The target is a DUF4325 domain-containing protein from Moraxellaceae.

Target sequence: MSDMIINIATDFYPRPAGRFSSDGEYTGQTFRENFLKPKLKVLQSSVGSHLVIDFTGVTMAGSSFLEEAFGGLVRNDQFSKDFLKKVLIIKSPRRPIIKERIETYIEEA

Starting nanobody, numbered sequentially: QVQLQESGGGLVQPGGSLRLSCAASGFNFRFHFMSWVRQAPGEGREWVSYIRPVNGGTYYADSVKGRFTIARDNVKNTLYLLMDSLKSDDTAVYYCARLIAVTGPEPPLEAIDVWGQGTQVTVSS

This is the structural model for those sequences.
């Protein structure tokens, strides 16, 4: 299976914010549950495929959004940190701090 | 239960039009990639079109480009395929399908995690 690609700005929202689904429409919990978790479950049984999360066109991504979306994968959905490091590819060339923050949230979760 | 239920197939003359519908239930429809796949008699399944979540960017196989239109109604949880200028080559069972992801302009069939039952389209010359 080839790599899976999600562009957040067009497939979800260009300014995601908030932690829980009760906070609004385009939150970390919503992205994790609808986009990340289903795809990562498929990739647990695959070899050599990645999930590419492309932040091109995202103009704001709040810390609560990022921590819940990505830290929640470890905390709530019990994906291993080693698996996530192997499978997730974060593309944020114009805002490299986003990739760094996501990696920190996964490591510290 | 995740379910996809197609309707709108039938018999049509060459040059005619049909609209296929696919009612989706059991999942958050607007956040999923959706597609149409067809299978002609005695042939393998062939990807026809797909549509991205929310904003609905659309993609088509070369064989149907300019004649078919995929659309989604995220309020009614319904996927559509509007087929114009139908040819005998379009005769097939048409399946509504949910894509787990897309990897390029032509997603592989293995990227489909839910299939509908199919609806027959027959273009008689």
């Amino acid at each position: 299976m080839s790599d899976m690609i999600i562009n957040i700005a067009t497939d979800f929202y260009p300014r995601p914010a908030g932690r829980f689904s009760s906070d609004g429409e385009y939150t970390g919990q919503t992205f994790r549950e609808n986009f990340l978790k289903p795809k990562l479950k498929v990739l647990q049984s695959s070899v050599g495929s990645h999930l590419v999360i492309d932040f091109t066109g995202v103009t704001m991504a709040g810390s609560s959004f990022l921590e819940e979306a990505f830290g929640g994968l470890v905390r709530n959905d019990q994906f291993s940190k080693d698996f996530l490091k192997k499978v997730l590819i974060i593309k944020s060339p114009r805002r490299p701090i986003i990739k760094e923050r996501i990696e920190t949230y996964i490591e510290e979760a | 239960q995740v379910q996809l239920q197609e309707s709108g197939g039938g018999l049509v003359q060459p040059g005619g039009s049909l609209r296929l519908s696919c009612a989706a239930s059991g999942f958050n429809f607007r956040f999923h990639f959706m597609s149409w796949v067809r299978q002609a008699p005695g042939e393998g399944r062939e990807w026809v079109s797909y549509i991205r979540p929310v904003n609905g960017g659309t993609y088509y196989a070369d064989s149907v480009k300019g004649r078919f239109t995929i659309a989604r109604d995220n309020v009614k949880n319904t996927l559509y395929l509007l087929m114009d200028s139908l040819k005998s080559d379009d005769t097939a069972v048409y399946y509504c399908a949910r894509l787990i992801a897309v990897t390029g302009p032509e997603p592989p069939l293995e990227a489909i995690d839910v299939w509908g039952q199919g609806t027959q389209v027959t273009v008689s010359s």

All structures here were computer models, and the effects on binding were predicted from them rather than measured.

## Round 1: R30Y/T103S

R30Y/T103S was predicted to be tolerated, leaving the starting design as the baseline. In CDR1, Arg30 gave up a salt bridge to target Glu25, while its replacement hydrogen-bonded to and leaned against target Tyr26. In CDR3, Thr103 had rested on target Ser2, whereas Ser103 touched target Ile5 and bonded to the backbone of Asp3. The gains and losses may have roughly cancelled.

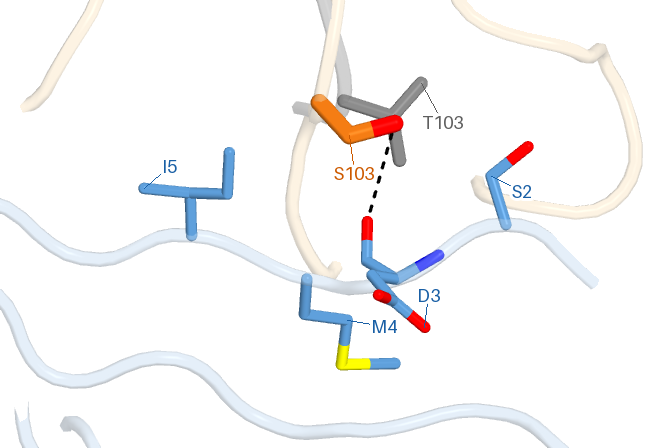
T103S is shown with the old side chain in gray, the new one in orange, and target Ser2, Asp3, Met4 and Ile5 in blue. Each close-up shows one of several predicted models, with close polar atoms joined by dashes; the text counts only contacts that most of the models share.

## Round 2: F33H/N55G/I100V

F33H/N55G/I100V, one mutation in each CDR, ranked far lower. Binder Phe33 and Asn55 had only grazed the target, while Ile100 lay against target Pro38 and Val42, its backbone bonded to Lys39. The mutant could not be placed reliably on the target, so there were no new contacts to explain the drop.

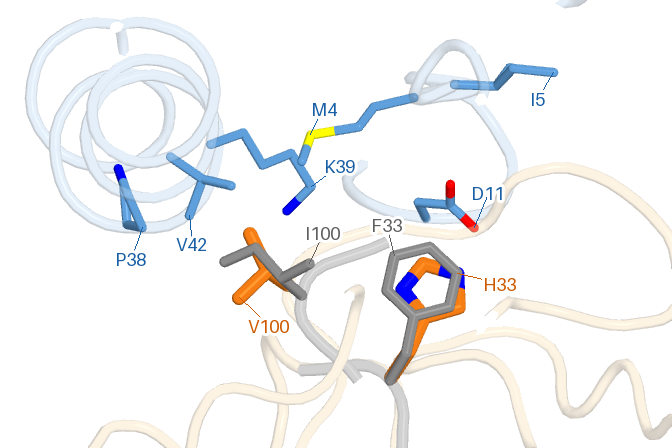
I100V and F33H are shown with target Asp11, Pro38, Lys39 and Val42.

## Round 3: R30Y/V54Y/V102E

The predicted effect of R30Y/V54Y/V102E was strongly negative. In the baseline, binder Arg30 paired with target Glu25, Val54 sat against target Asp11, and Val102 brushed target Asp3, Met4 and Ile5. No dependable model of the new complex emerged. Crowding by Tyr54, or repulsion between Glu102 and target Asp3, could only be guessed at.

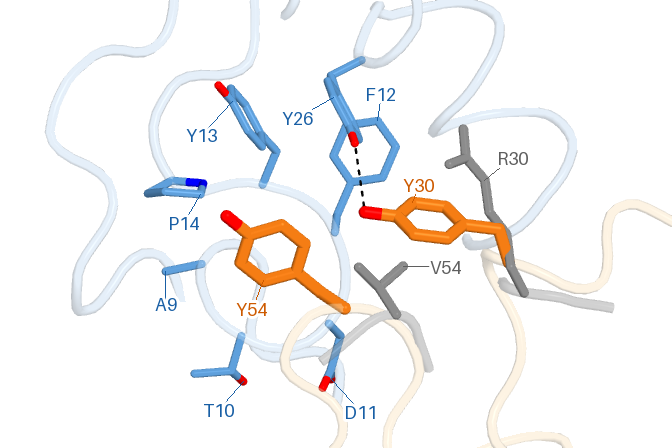
V54Y and R30Y appear with target residues Ala9 through Pro14 and Tyr26.

## Round 4: P53L/V54K/V102Y

P53L/V54K/V102Y was predicted to be severely damaging. Pro53 in CDR2 had nestled against target Asp11 and Phe35, with binder Val54 also touching Asp11. Proline restricts the backbone, so replacing it may have altered the loop. However, all three side chains grew, and the binding mode was too uncertain to single one out.

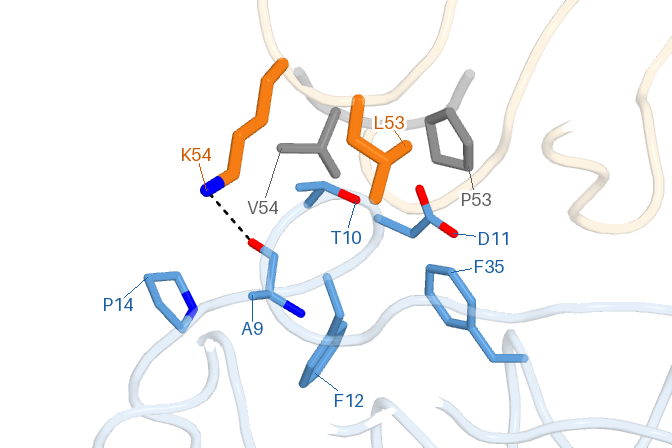
P53L and V54K are drawn with target Thr10, Asp11, Phe12 and Phe35.

## Round 5: R30K/H32Q/F33Y

The CDR1 mutations R30K/H32Q/F33Y ranked higher and became the baseline. Lys30 preserved the salt bridge to target Glu25 and added packing and a hydrogen bond with target Tyr26. Gln32, like the histidine before it, only skimmed target Asn34.

Where Phe33 had hardly reached the target, Tyr33 pressed against its Asp11 and formed a hydrogen bond. Tyrosine keeps the ring and adds a hydroxyl well suited to a carboxylate. That plausibly helped, although the three mutations were not separated.

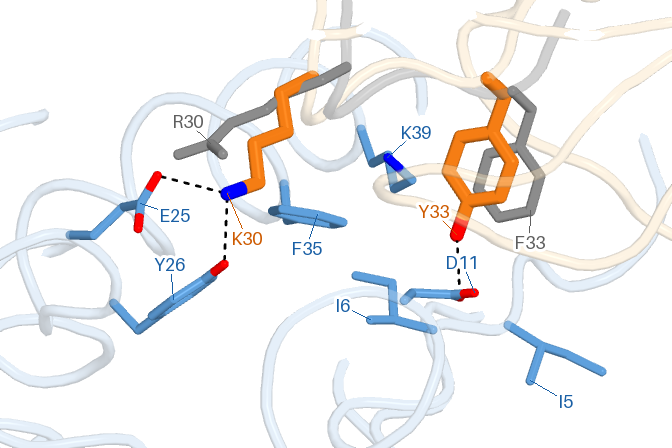
F33Y and R30K are shown with target Asp11, Glu25, Tyr26, Phe35 and Lys39.

## Round 6: V54G

V54G was predicted to be advantageous and was carried forward. By this point Val54 made only glancing contact with target Asp11 and Phe12, and Gly54 likewise did little directly. Next door, however, binder Asn55 gained a main-chain hydrogen bond with target Thr10. Glycine's small size and flexibility probably let CDR2 settle into that position. Binder Lys30 also moved off target Tyr26 to lie against Glu25.

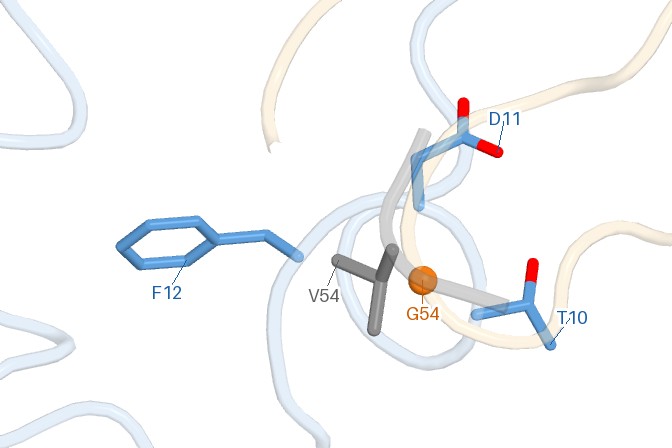
V54G appears beside target Thr10, Asp11 and Phe12.

## Round 7: G54N/I100V

G54N/I100V had a negative predicted effect and was dropped. Asn54 touched target Asp11 and bonded to the backbone of target Thr10 and Phe12, while Val100 retained the isoleucine's contacts and added packing with target Lys39. Binder Tyr33, though, left target Asp11 for the backbone of target Ile5. The new bonds may not have repaid that loss.

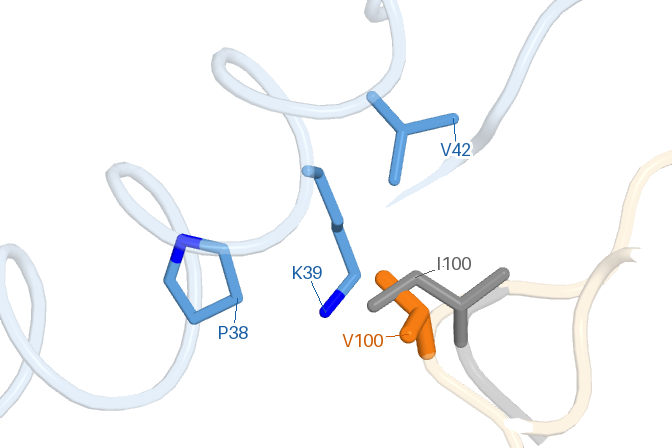
I100V is drawn with target Pro38, Lys39 and Val42.

## Round 8: I100V

On its own, I100V ranked about level with the baseline and was not adopted. The shorter side chain traded contact with target Pro38 for Lys39, keeping Val42 and the backbone hydrogen bond. Either branched hydrophobic residue seemed to fit, which pointed to G54N as the likely liability in round 7.

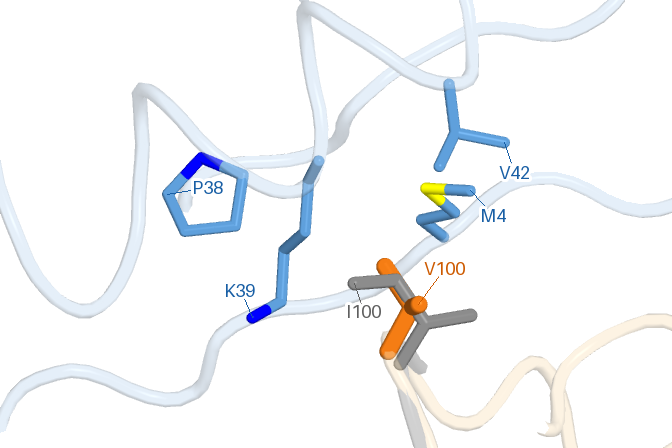
I100V is shown among target Met4, Pro38, Lys39 and Val42.

## Round 9: I100V/A111L

I100V/A111L ranked far higher, and both mutations entered the baseline. Ala111 in CDR3 had scarcely reached target Met1, but Leu111 packed against it. Val100 lay on target Pro38 and Lys39, while binder Ala101 and Thr103 gained contact with target Lys39 and Met4, respectively.

Because I100V alone had been neutral, the gain most likely came from A111L, at least alongside Val100. Leucine offers the reach and nonpolar surface to cover a methionine, which alanine's methyl group cannot do.

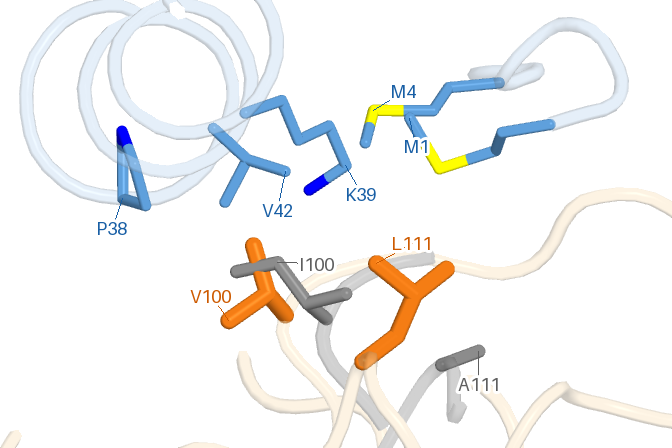
I100V and A111L appear with target Met1, Met4, Pro38, Lys39 and Val42.

## Round 10: K30R/Q32Y/R52T

K30R/Q32Y/R52T was predicted to be damaging. Tyr32 gained packing and a hydrogen bond with target Asn34, but Arg30 did not maintain the salt bridge to target Glu25. In CDR2, the short, neutral Thr52 could not replace Arg52's salt bridge to target Asp11, and binder Tyr33 lost hold of Asp11 and Phe35. Leaving those acidic groups without their partners probably outweighed the gain.

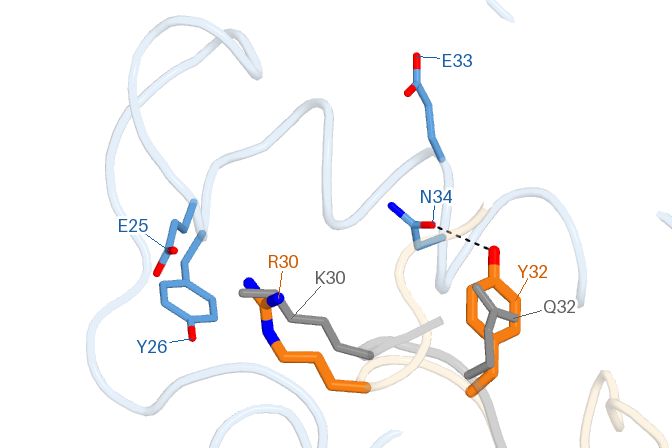
K30R and Q32Y are shown with target Glu25, Tyr26, Glu33 and Asn34.

## Round 11: N55L/E110R

The predicted effect of N55L/E110R was neutral, so the baseline stood. Leu55 kept the hydrogen bond to target Thr10, which made sense for a bond between backbones. Arg110 in CDR3 just brushed target Met1, where Glu110 had made no lasting contact. Binder Tyr33 slipped off target Phe35 and Val102 lost its main-chain bond to target Ile5, without an evident net cost.

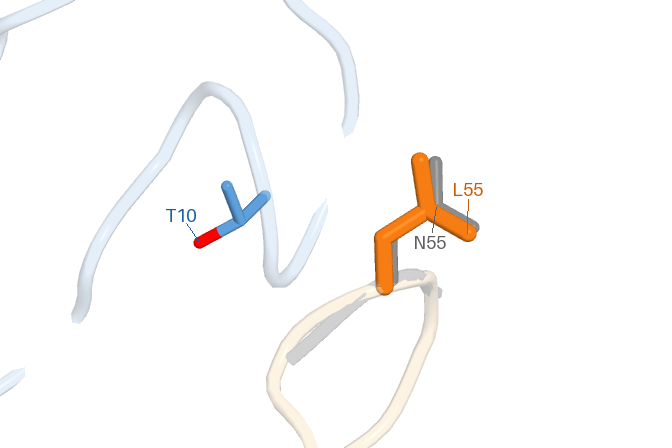
N55L is drawn next to target Thr10.

## Round 12: N28G/K30R/P53Y

With N28G/K30R/P53Y, the design ranked far lower. Tyr53 kept proline's contacts with target Asp11 and Phe35 and added a hydrogen bond to Asp11, but binder Tyr33 lost those same partners, suggesting that the two rings competed for space. Arg30 again failed to hold target Glu25. A new bond from the Gly28 backbone to target Asn34 apparently did not compensate.

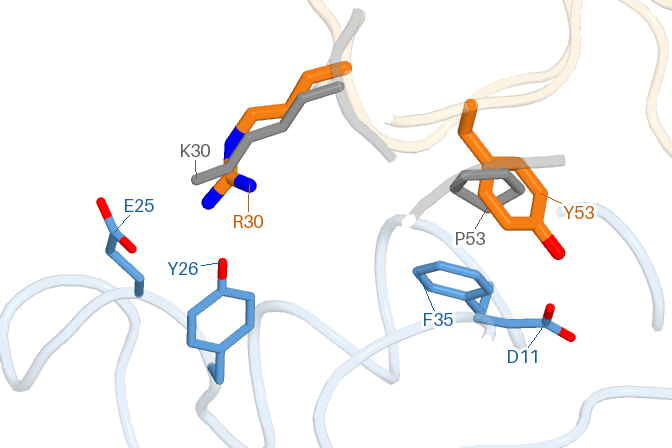
P53Y and K30R appear with target Asp11, Glu25, Tyr26 and Phe35.

## Round 13: L111K

The single mutation L111K was predicted to be highly damaging. Leu111 had covered target Met1, whereas Lys111 found no stable partner. The nanobody shifted on the target, and its Lys30 stopped packing against target Glu25. Lysine has ample length, so position 111 seemed to need hydrophobic character as well as reach.

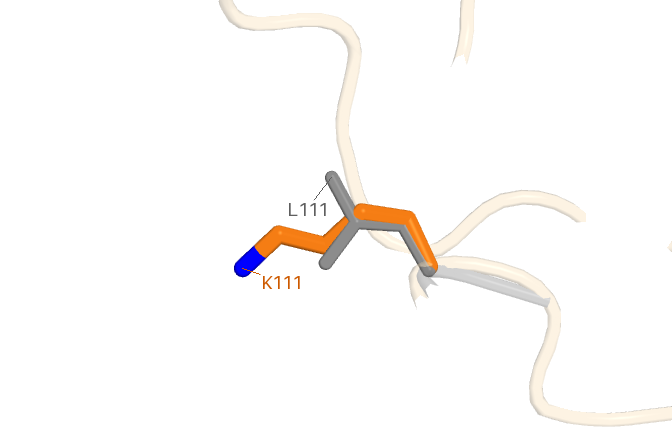
L111K is shown with the old binder overlaid on the new pose and no target residue near enough to draw.

## Round 14: F31N/P53N

F31N/P53N had a large negative predicted effect. Phe31 in CDR1 had been surrounded by target Phe12, Tyr26, Thr30, Asn34 and Phe35, with binder Pro53 also against Phe35. A small polar amide would be a poor substitute for a ring in such an aromatic pocket. That explanation remained tentative, since both positions changed and the mutant had no trustworthy placement.

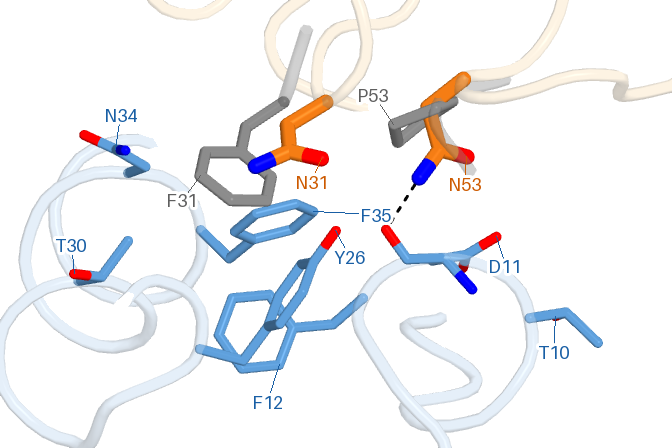
F31N and P53N are drawn with target Asp11, Phe12, Tyr26, Thr30, Asn34 and Phe35.

## Round 15: N28H/K30W/P53L

N28H/K30W/P53L ranked much lower than the baseline. None of the new residues held a consistent contact, so the salt bridge to target Glu25 and the proline's packing were gone. The binder moved, pulling its Phe31 away from target Phe12, Tyr26 and Thr30. Binder Gln32 picked up target Asp11, Phe35 and Lys39, seemingly a poor exchange for the aromatic pocket.

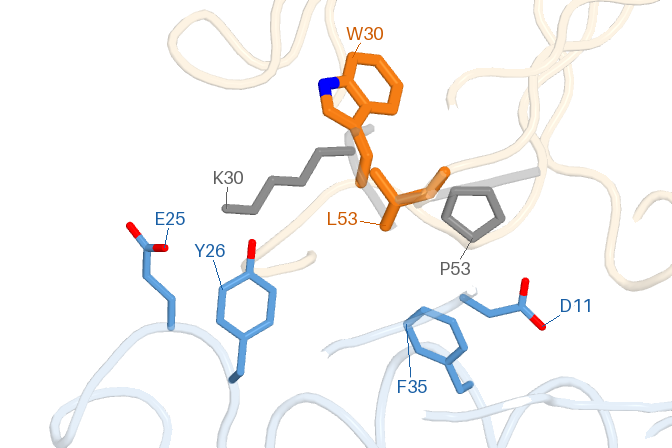
K30W and P53L are shown with target Asp11, Glu25, Tyr26 and Phe35.

## Round 16: P53L/G56Q/T103G

For P53L/G56Q/T103G, the predicted effect was strongly negative. Leu53 still touched target Asp11 and Phe35, and Gln56 bonded to Asp11 and the target's Thr10 backbone. Yet binder Tyr33 lost Asp11 and Phe35, perhaps crowded out as suspected in round 12. Gly103 also surrendered threonine's packing along target Ser2, Asp3 and Met4, so the cost could have arisen at either site.

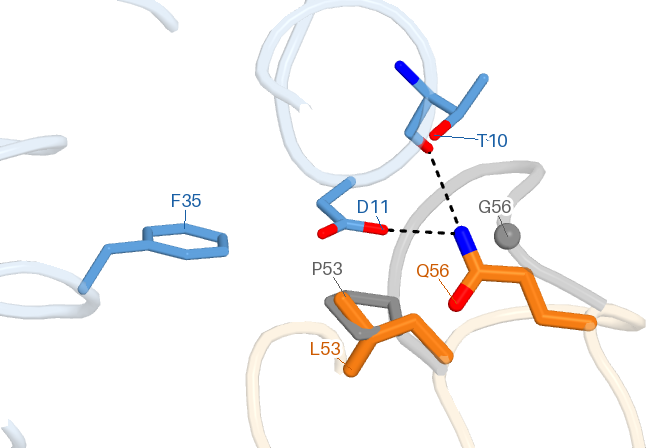
P53L and G56Q appear beside target Thr10, Asp11 and Phe35.

## Round 17: T58A/P105G/E110R

T58A/P105G/E110R was predicted to be tolerated but did not replace the baseline. Binder positions 58 and 105 had no persistent target contact before or after. Arg110 settled against target Met1 while binder Thr103 lost target Met4, apparently an even trade.

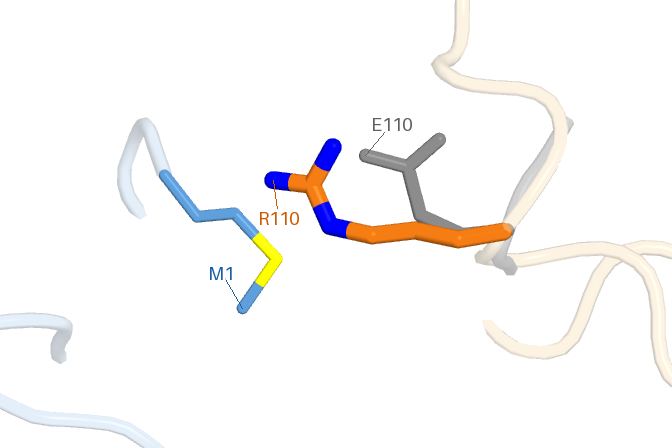
E110R is drawn with target Met1.

## What the predictions favor

The best design carried R30K/H32Q/F33Y/V54G/I100V/A111L, from rounds 5, 6 and 9. It ranked far higher than the starting nanobody, and its interface was modelled with confidence.

Final sequence: QVQLQESGGGLVQPGGSLRLSCAASGFNFKFQYMSWVRQAPGEGREWVSYIRPGNGGTYYADSVKGRFTIARDNVKNTLYLLMDSLKSDDTAVYYCARLVAVTGPEPPLELIDVWGQGTQVTVSS

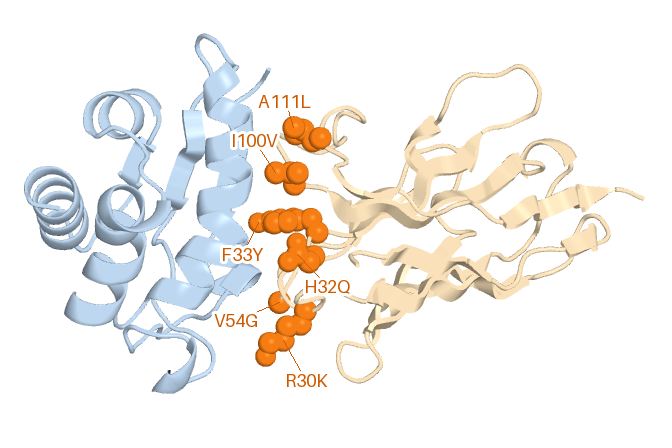
The final complex is shown with the target in pale blue, the binder in pale orange, and side chains that differ from the start as orange spheres.

The predictions favor a binder with an aromatic ring, here Phe31, in the pocket around target Phe12, Tyr26 and Phe35, and with partners for the nearby acids. Binder Lys30 pairs with target Glu25, while Arg52 and Tyr33 offer target Asp11 a positive charge and a hydroxyl. In CDR2, they favor compact Pro53 and Gly54, with the backbone at position 55 meeting target Thr10.

In CDR3, they favor valine or isoleucine at position 100 against the target helix at Pro38 and Lys39, with Ala101, Val102 and Thr103 running along the target's N-terminal segment. A hydrophobic residue such as Leu111 should reach target Met1. Gly54 and Leu111 have the most direct support, since single mutations tested those positions.

The changes to avoid for predicted binding are lysine at 111 and, on less direct evidence, asparagine at 31 or 54 and the loss of either salt bridge. Every variant that replaced Pro53 also ranked far lower, though always with other mutations present. New hydrogen bonds were not enough in any design that pulled binder Tyr33 away from target Asp11.